User: The target is bacterial hemoglobin from Rhodobacterales.

Target sequence: MNTDLITSSYTRVFNKRGTVSRSFYDKLFTDAPELRALFPPDMQRQRDKFDKLLMLIVAQLSKPDRMIATIEDLGRRHYHYGAQRAHIPLVGATLIAALRASVPGGLSVTEEAAWGDLYLRLADAFVVGLDAAEAEDQLAGRVTLERPF

Starting binder: MSPEELFFYVFKKLLLNPDDDDDDIEIYMLEKKGKNVYFGFYFYYDNEYYVLVENSNDKDYDFLEYKTDDELSDEEVEEVIEELVQ

The two are predicted to dock like this:
């Protein structure tokens, strides 16, 4: 994973706080309008949480084990909100498109590949969390649902 | 609690409380000469304000820490971060 490409491309957009998150949710709901019902009417808090999560991921690239454990916990929590493995390819494509639209000058092919590789690693950790929560819930005989985020 | 443990406690609190209006962690990104990038984290915990920043000298090092009883402005947080990474 090329962390220098991720950090350098993200640095070009960091002073435009909210740009990536706004682009992400605008595109997500354009491409999959059925997902809008899973989110609250006022999206400002959701965009703020997205922005902070993205910054934390970029800030922790040098310590991937801690980041992986945190994303596993996030996946476990989101199982109870109704997050599904089927959402993962859409979320990844939407993230890359949002970065491409938000980063001044766009992303190079190698920058997109670096972000894609990062997303796949985070998605694997997220799925570990989803699977753990599903197994615990099936042992308890319940499924809790609602929002993916 | 070590600075690293405190950071991950606050980070998990942020992620686990999606409806919380009081978002106590602020994240700062500062550039230095030569295009190095530093991330600082400002939050309130247990009656103190904390500024944490990754130790930039070694990837194996944890956070550098500053604590105060007084709330800090954005400018003051950035000054603390710059002093910590000197």
């Amino acid at each position: 994973m090329n962390t220098d490409l991720i950090t350098s491309s993200y640095t070009r957009v960091f002073n435009k706080r909210g740009t990536v998150s706004r682009s992400f949710y605008d595109k997500l709901f354009t491409d999959a309008p059925e997902l809008r019902a899973l989110f609250p009417p006022d999206m400002q808090r959701q965009r703020d949480k997205f922005d902070k999560l993205l910054m934390l991921i970029v800030a922790q690239l040098s310590k991937p084990d801690r980041m992986i454990a945190t994303i596993e916990d996030l996946g476990r929590r989101h199982y109870h909100y109704g997050a599904q493995r089927a959402h993962i390819p859409l979320v990844g494509a939407t993230l890359i498109a949002a970065l491409r639209a938000s980063v001044p000058g766009g992303l190079s092919v190698t920058e997109e590949a670096a972000w894609g590789d990062l997303y796949l690693r985070l998605a694997d950790a997220f799925v570990v969390g989803l699977d753990a929560a599903e197994a615990e819930d099936q042992l308890a005989g319940r499924v809790t649902l609602e929002r993916p985020f | 609690m070590s600075p690293e443990e405190l950071f991950f406690y606050v980070f998990k609190k942020l992620l686990l409380n999606p409806d919380d209006d009081d978002d106590d962690i602020e994240i700062y990104m500062l550039e230095k000469k030569g295009k190095n990038v530093y991330f600082g984290f400002y939050f309130y915990y247990d009656n103190e304000y904390y500024v944490l920043v990754e130790n930039s000298n070694d990837k194996d090092y944890d956070f550098l820490e500053y604590k105060t009883d007084d709330e800090l402005s954005d400018e003051e947080v950035e000054e603390v971060i710059e002093e910590l990474v000197q």

Reply: All structures and binding outcomes here are inferred by computation, not observed.

User: The first round changes binder leucine 16 to valine and glutamate 26 to alanine. Leu16 rests against target Arg77 and hydrogen-bonds to it through the backbone; Glu26 has no stable contact. What happens?

Reply: The design ranks about the same, so the parent sequence stays. Val16 still meets Arg77 without the hydrogen bond, suggesting that bond is dispensable.

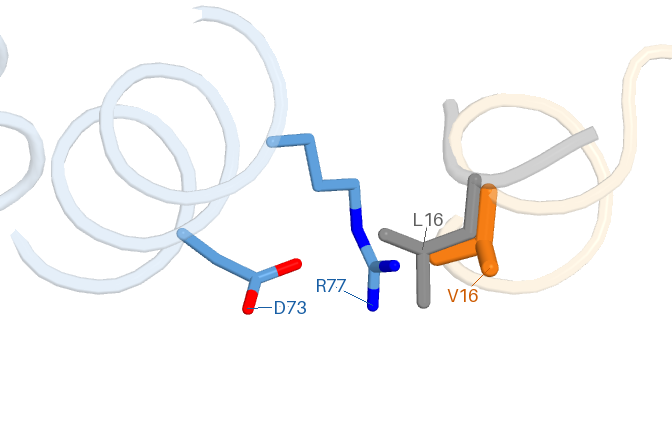
Leucine 16 to valine near target Asp73 and Arg77, with the old side chain gray, the new orange and target residues blue. In every panel, a dashed line is a polar contact in that particular model; the text counts only contacts that most of the models share.

User: What about phenylalanine 7 to threonine with isoleucine 25 to methionine? Phe7 touches target Leu56 and Gln60; Ile25 grazes Lys52.

Reply: The ranking hardly moves, and neither is kept. Threonine makes little contact, but Met25's backbone bonds to target Lys52, perhaps compensating.

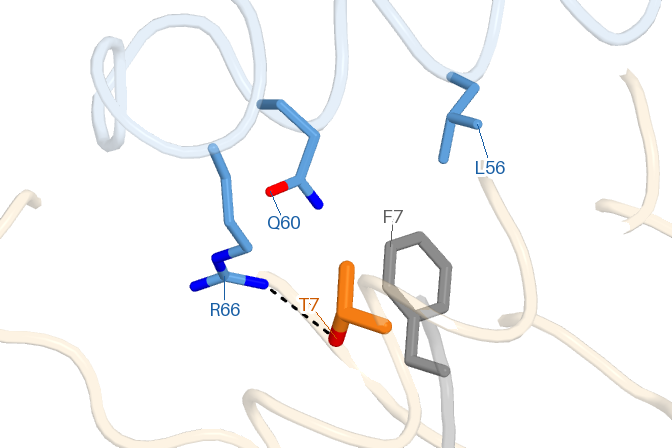
Phenylalanine 7 to threonine, near target Leu56, Gln60 and Arg66.

User: And glutamate 4 to asparagine with glutamate 31 to serine? They contact target Arg66 and Thr11, respectively.

Reply: This ties with the parent sequence, which stays. Asn4 hydrogen-bonds to Arg66, and binder Val37 picks up the Thr11 contact that position 31 loses.

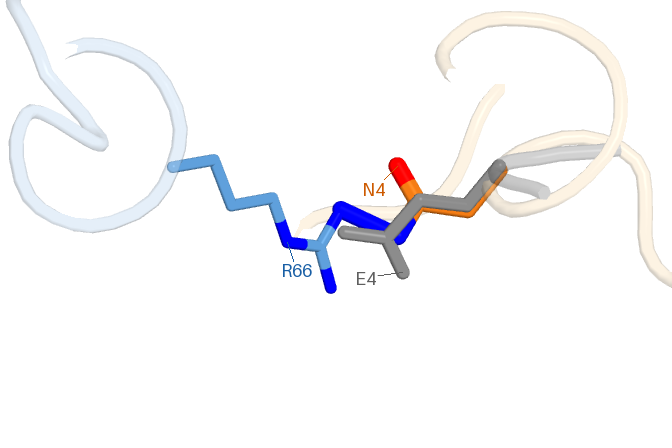
Glutamate 4 to asparagine, beside target Arg66.

User: Binder Phe39 lies on a strand against target Val58 and Ala59. How does phenylalanine 39 to valine fare?

Reply: It ranks worse and is dropped. The binder cannot be placed reliably; valine may be too short for this hydrophobic patch.

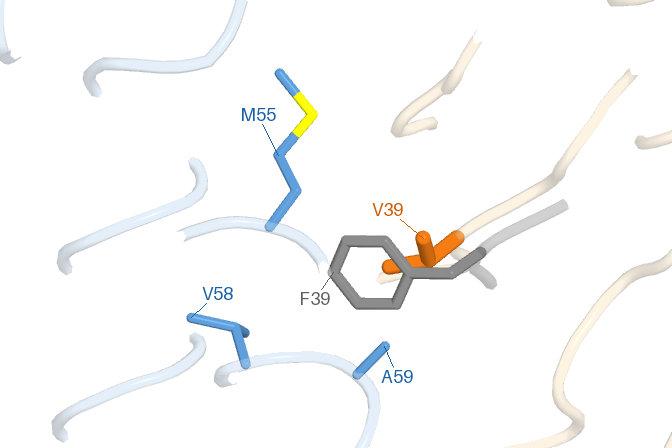
Phenylalanine 39 to valine, with target Met55, Val58 and Ala59.

User: What about aspartate 19 to glutamate, in a loop whose backbone bonds to target Arg45?

Reply: It ranks level and is not adopted. Glu19 only brushes the target, so that bond seems to matter little.

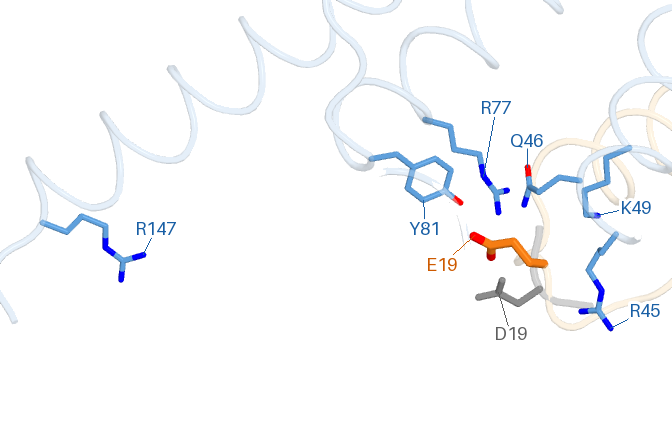
Aspartate 19 to glutamate, near target Arg45, Gln46, Lys49 and Arg77.

User: And phenylalanine 39 to leucine with aspartate 62 to glutamine? The ring meets target Val58 and Ala59; Asp62 salt-bridges to Lys63.

Reply: The pair ranks far worse and is discarded. Its placement is uncertain, and losing the ring, the charge or both could be responsible.

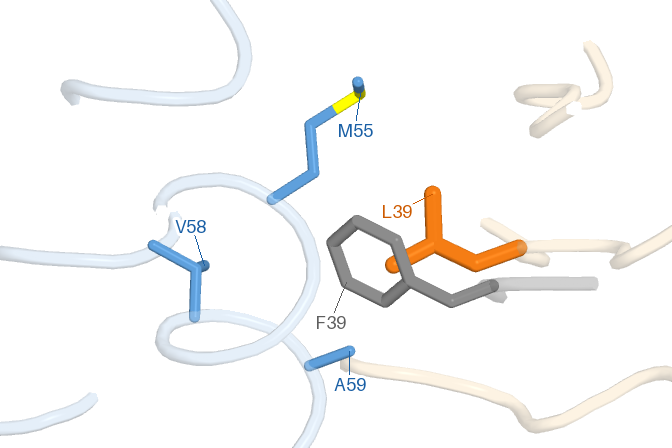
Phenylalanine 39 to leucine, with target Met55, Val58 and Ala59.

User: What does leucine 16 to phenylalanine do, where the binder's helix meets target Arg77?

Reply: It ranks better and becomes the parent sequence. Phe16 reaches target Asp73, Leu74 and Arg77. A broad ring probably covers this helical surface more fully than leucine or valine.

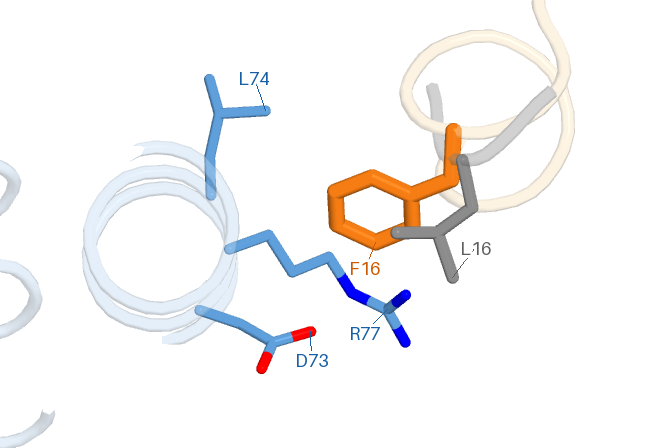
Leucine 16 to phenylalanine, beside target Asp73, Leu74 and Arg77.

User: Next is phenylalanine 8 to glutamine with asparagine 17 to glutamate. Phe8 touches target Gln60 and Arg66; Asn17 skims Lys49.

Reply: Together they rank better, and both carry forward. Gln8 hydrogen-bonds to target Thr70 and the Arg66 backbone, while Glu17's backbone bonds to Lys49. These bonds may outweigh salt bridges lost elsewhere, though neither edit is isolated.

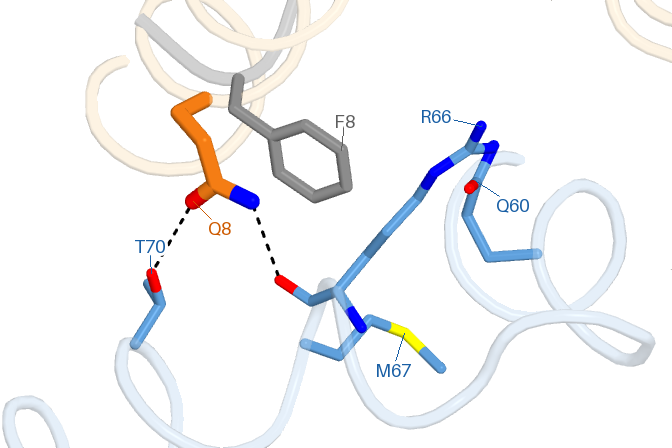
Phenylalanine 8 to glutamine, near target Gln60, Arg66, Met67 and Thr70.

User: How about phenylalanine 7 to tryptophan with aspartate 60 to glutamate? Phe7 now contacts target Leu56, Gln60 and Arg66; Asp60 grazes Lys63.

Reply: The result ranks better, so both stay. Trp7 leans on Arg66, Glu60 has no lasting contact, and binder Phe11 gains target Gln60 and Arg66. The helix may fit more snugly, despite losing Gln8's bond to Thr70, but either edit could contribute.

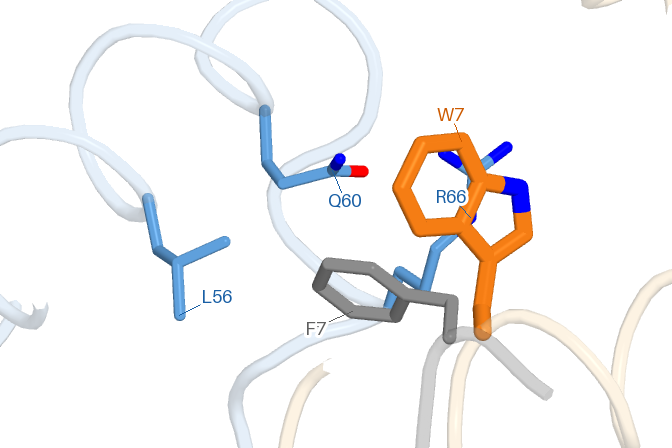
Phenylalanine 7 to tryptophan, near target Leu56, Gln60 and Arg66.

User: And tyrosine 28 to histidine with tyrosine 61 to glycine? Tyr28 brushes target Phe14; Tyr61's backbone bonds to Lys63.

Reply: This round ranks better, and both enter the parent sequence. His28 makes no stable contact, Gly61 keeps the backbone bond, and binder Asp58 gains one to target Ser62. Glycine's flexibility might help the loop settle, though its effect cannot be separated from histidine's.

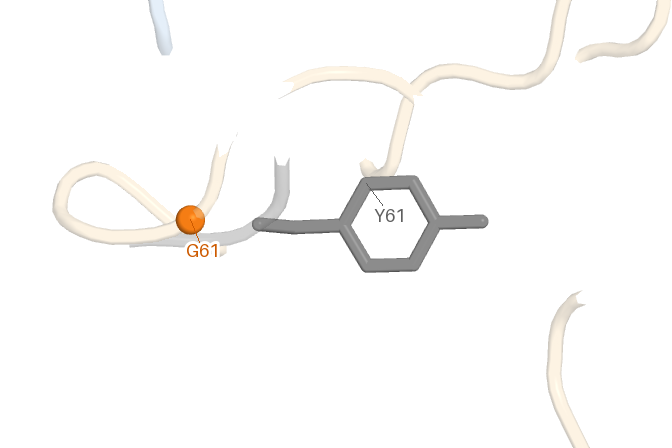
Tyrosine 61 to glycine, with no target residue close enough to draw.

User: What about leucine 14 to valine with aspartate 23 to glutamate? Leu14 touches target Lys52 and Leu56, and its backbone bonds to Lys49; Asp23 has no steady partner.

Reply: They rank worse and are left out. Val14 keeps the packing but loses the bond. Valine's branched shape suits helices poorly, which may contribute.

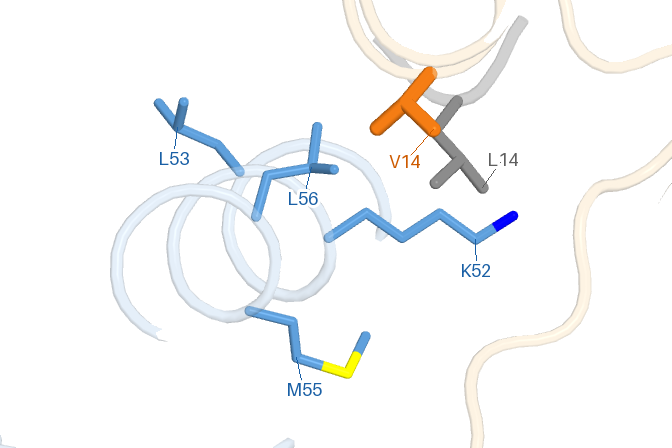
Leucine 14 to valine, near target Lys52, Leu53, Met55 and Leu56.

User: And isoleucine 27 to threonine with methionine 29 to leucine? On this strand, Ile27 meets target Met55, and Met29 meets Thr11 and Phe14.

Reply: That ranks far worse, leaving the parent sequence unchanged. Thr27 touches target Lys52 and Met55, and Leu29 touches Tyr10 and Phe14. Polar threonine and less flexible leucine may suit this largely nonpolar patch poorly.

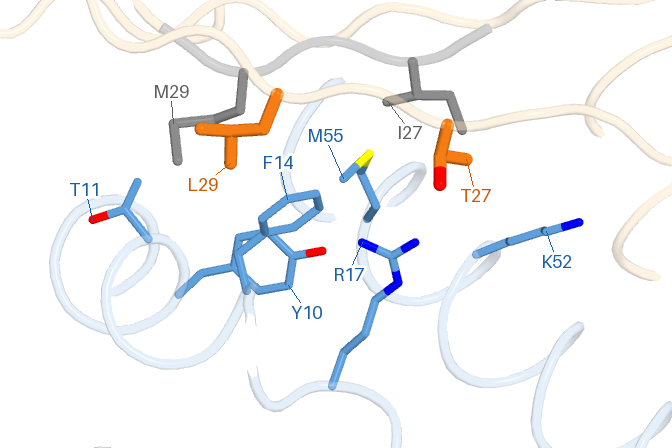
Isoleucine 27 to threonine and methionine 29 to leucine, near target Tyr10, Thr11, Phe14, Lys52 and Met55.

User: Binder Asn57 nestles against target Thr3 and Thr7, hydrogen-bonding to both and to the Asp4 backbone. What about asparagine 57 to glutamine?

Reply: It ranks far worse and is rejected. Gln57 retains only the Thr7 bond. The extra carbon probably pushes the amide out of alignment with its partners.

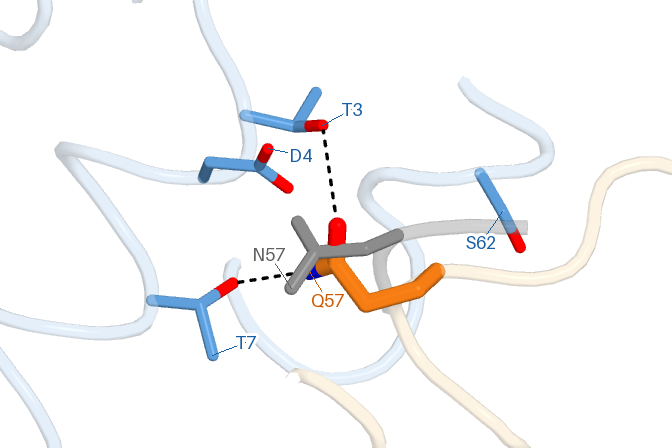
Asparagine 57 to glutamine, near target Thr3, Asp4, Thr7 and Ser62.

User: Next is phenylalanine 16 to tyrosine with glutamate 54 to glutamine. Phe16 covers target Thr70, Asp73, Leu74 and Arg77; Glu54 salt-bridges to Lys63 and Arg66.

Reply: Neither is kept, as the design ranks far worse. Tyr16 bonds to Asp73 and still meets Arg77 but leaves Thr70 and Leu74, while neutral Gln54 loses the bridges. Either loss could explain the fall.

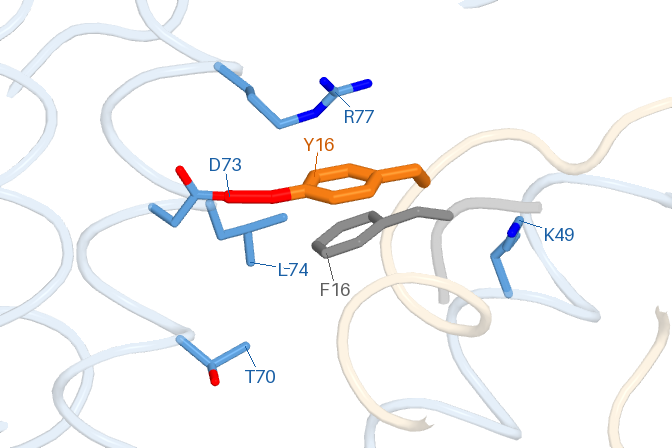
Phenylalanine 16 to tyrosine, near target Thr70, Asp73, Leu74 and Arg77.

User: How about histidine 28 to tyrosine with methionine 29 to leucine? His28 lacks a steady partner; Met29 touches target Thr11 and Phe14.

Reply: This ranks far worse and is dropped. Leu29 keeps those partners and Tyr28 grazes Phe14, so the contacts offer little explanation.

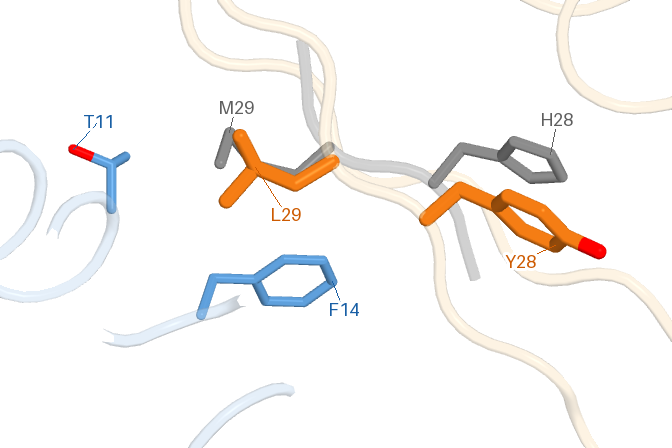
Histidine 28 to tyrosine and methionine 29 to leucine, near target Thr11 and Phe14.

User: And phenylalanine 11 to leucine with aspartate 23 to glutamate? Phe11 spans target Leu56, Gln60, Arg66 and Met67; Asp23 has no stable contact.

Reply: The pair ranks far worse and is not retained. Leu11 reaches only Leu56, and Glu23 stays unengaged. Losing the ring is a plausible cause, although Glu23 is never tested alone.

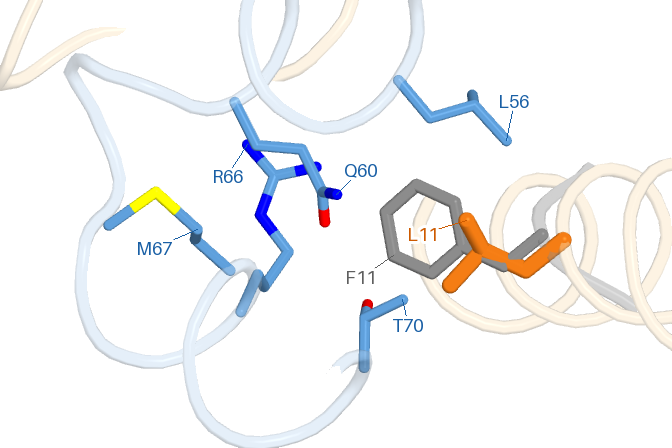
Phenylalanine 11 to leucine, near target Leu56, Gln60, Arg66 and Met67.

User: Which design is best overall?

Reply: The parent sequence from round ten ranks far better than the start, with a confidently predicted interface. It carries Trp7, Gln8, Phe16, Glu17, His28, Glu60 and Gly61.

Final binder: MSPEELWQYVFKKLLFEPDDDDDDIEIHMLEKKGKNVYFGFYFYYDNEYYVLVENSNDKEGDFLEYKTDDELSDEEVEEVIEELVQ

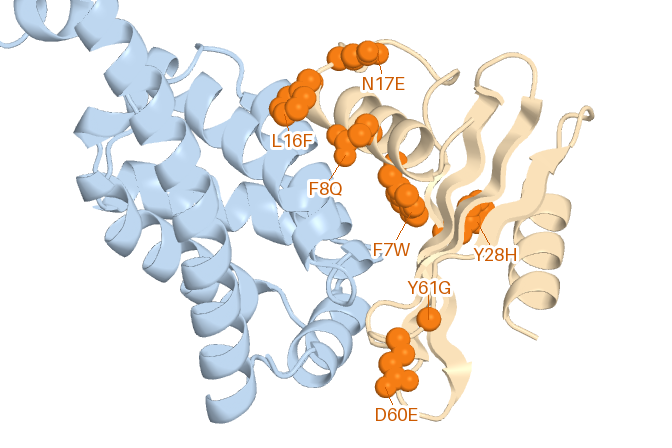
The final complex, with the target pale blue, the binder pale orange and side chains differing from the start as orange spheres.

User: What does this target want from a binder?

Reply: The predictions favor aromatic rings against its helices: binder Phe16 by target Leu74 and Arg77, Phe11 by Leu56 and Met67, and Phe39 by Val58 and Ala59. Nonpolar binder residues Leu14, Ile27 and Met29 extend that surface, and Trp7 is accommodated beside target Arg66.

They also favor precise polar contacts: binder Asn57's short amide at target Thr3, Asp4 and Thr7, Glu54's negative charge near Lys63 and Arg66, and loop backbone bonds to Ser62 and Lys63.

Single edits argue against shrinking binder position 39 or lengthening 57. Paired edits caution, less specifically, against shrinking 11 or 14, adding polarity at 16 or 27, placing leucine at 29 and neutralizing 54.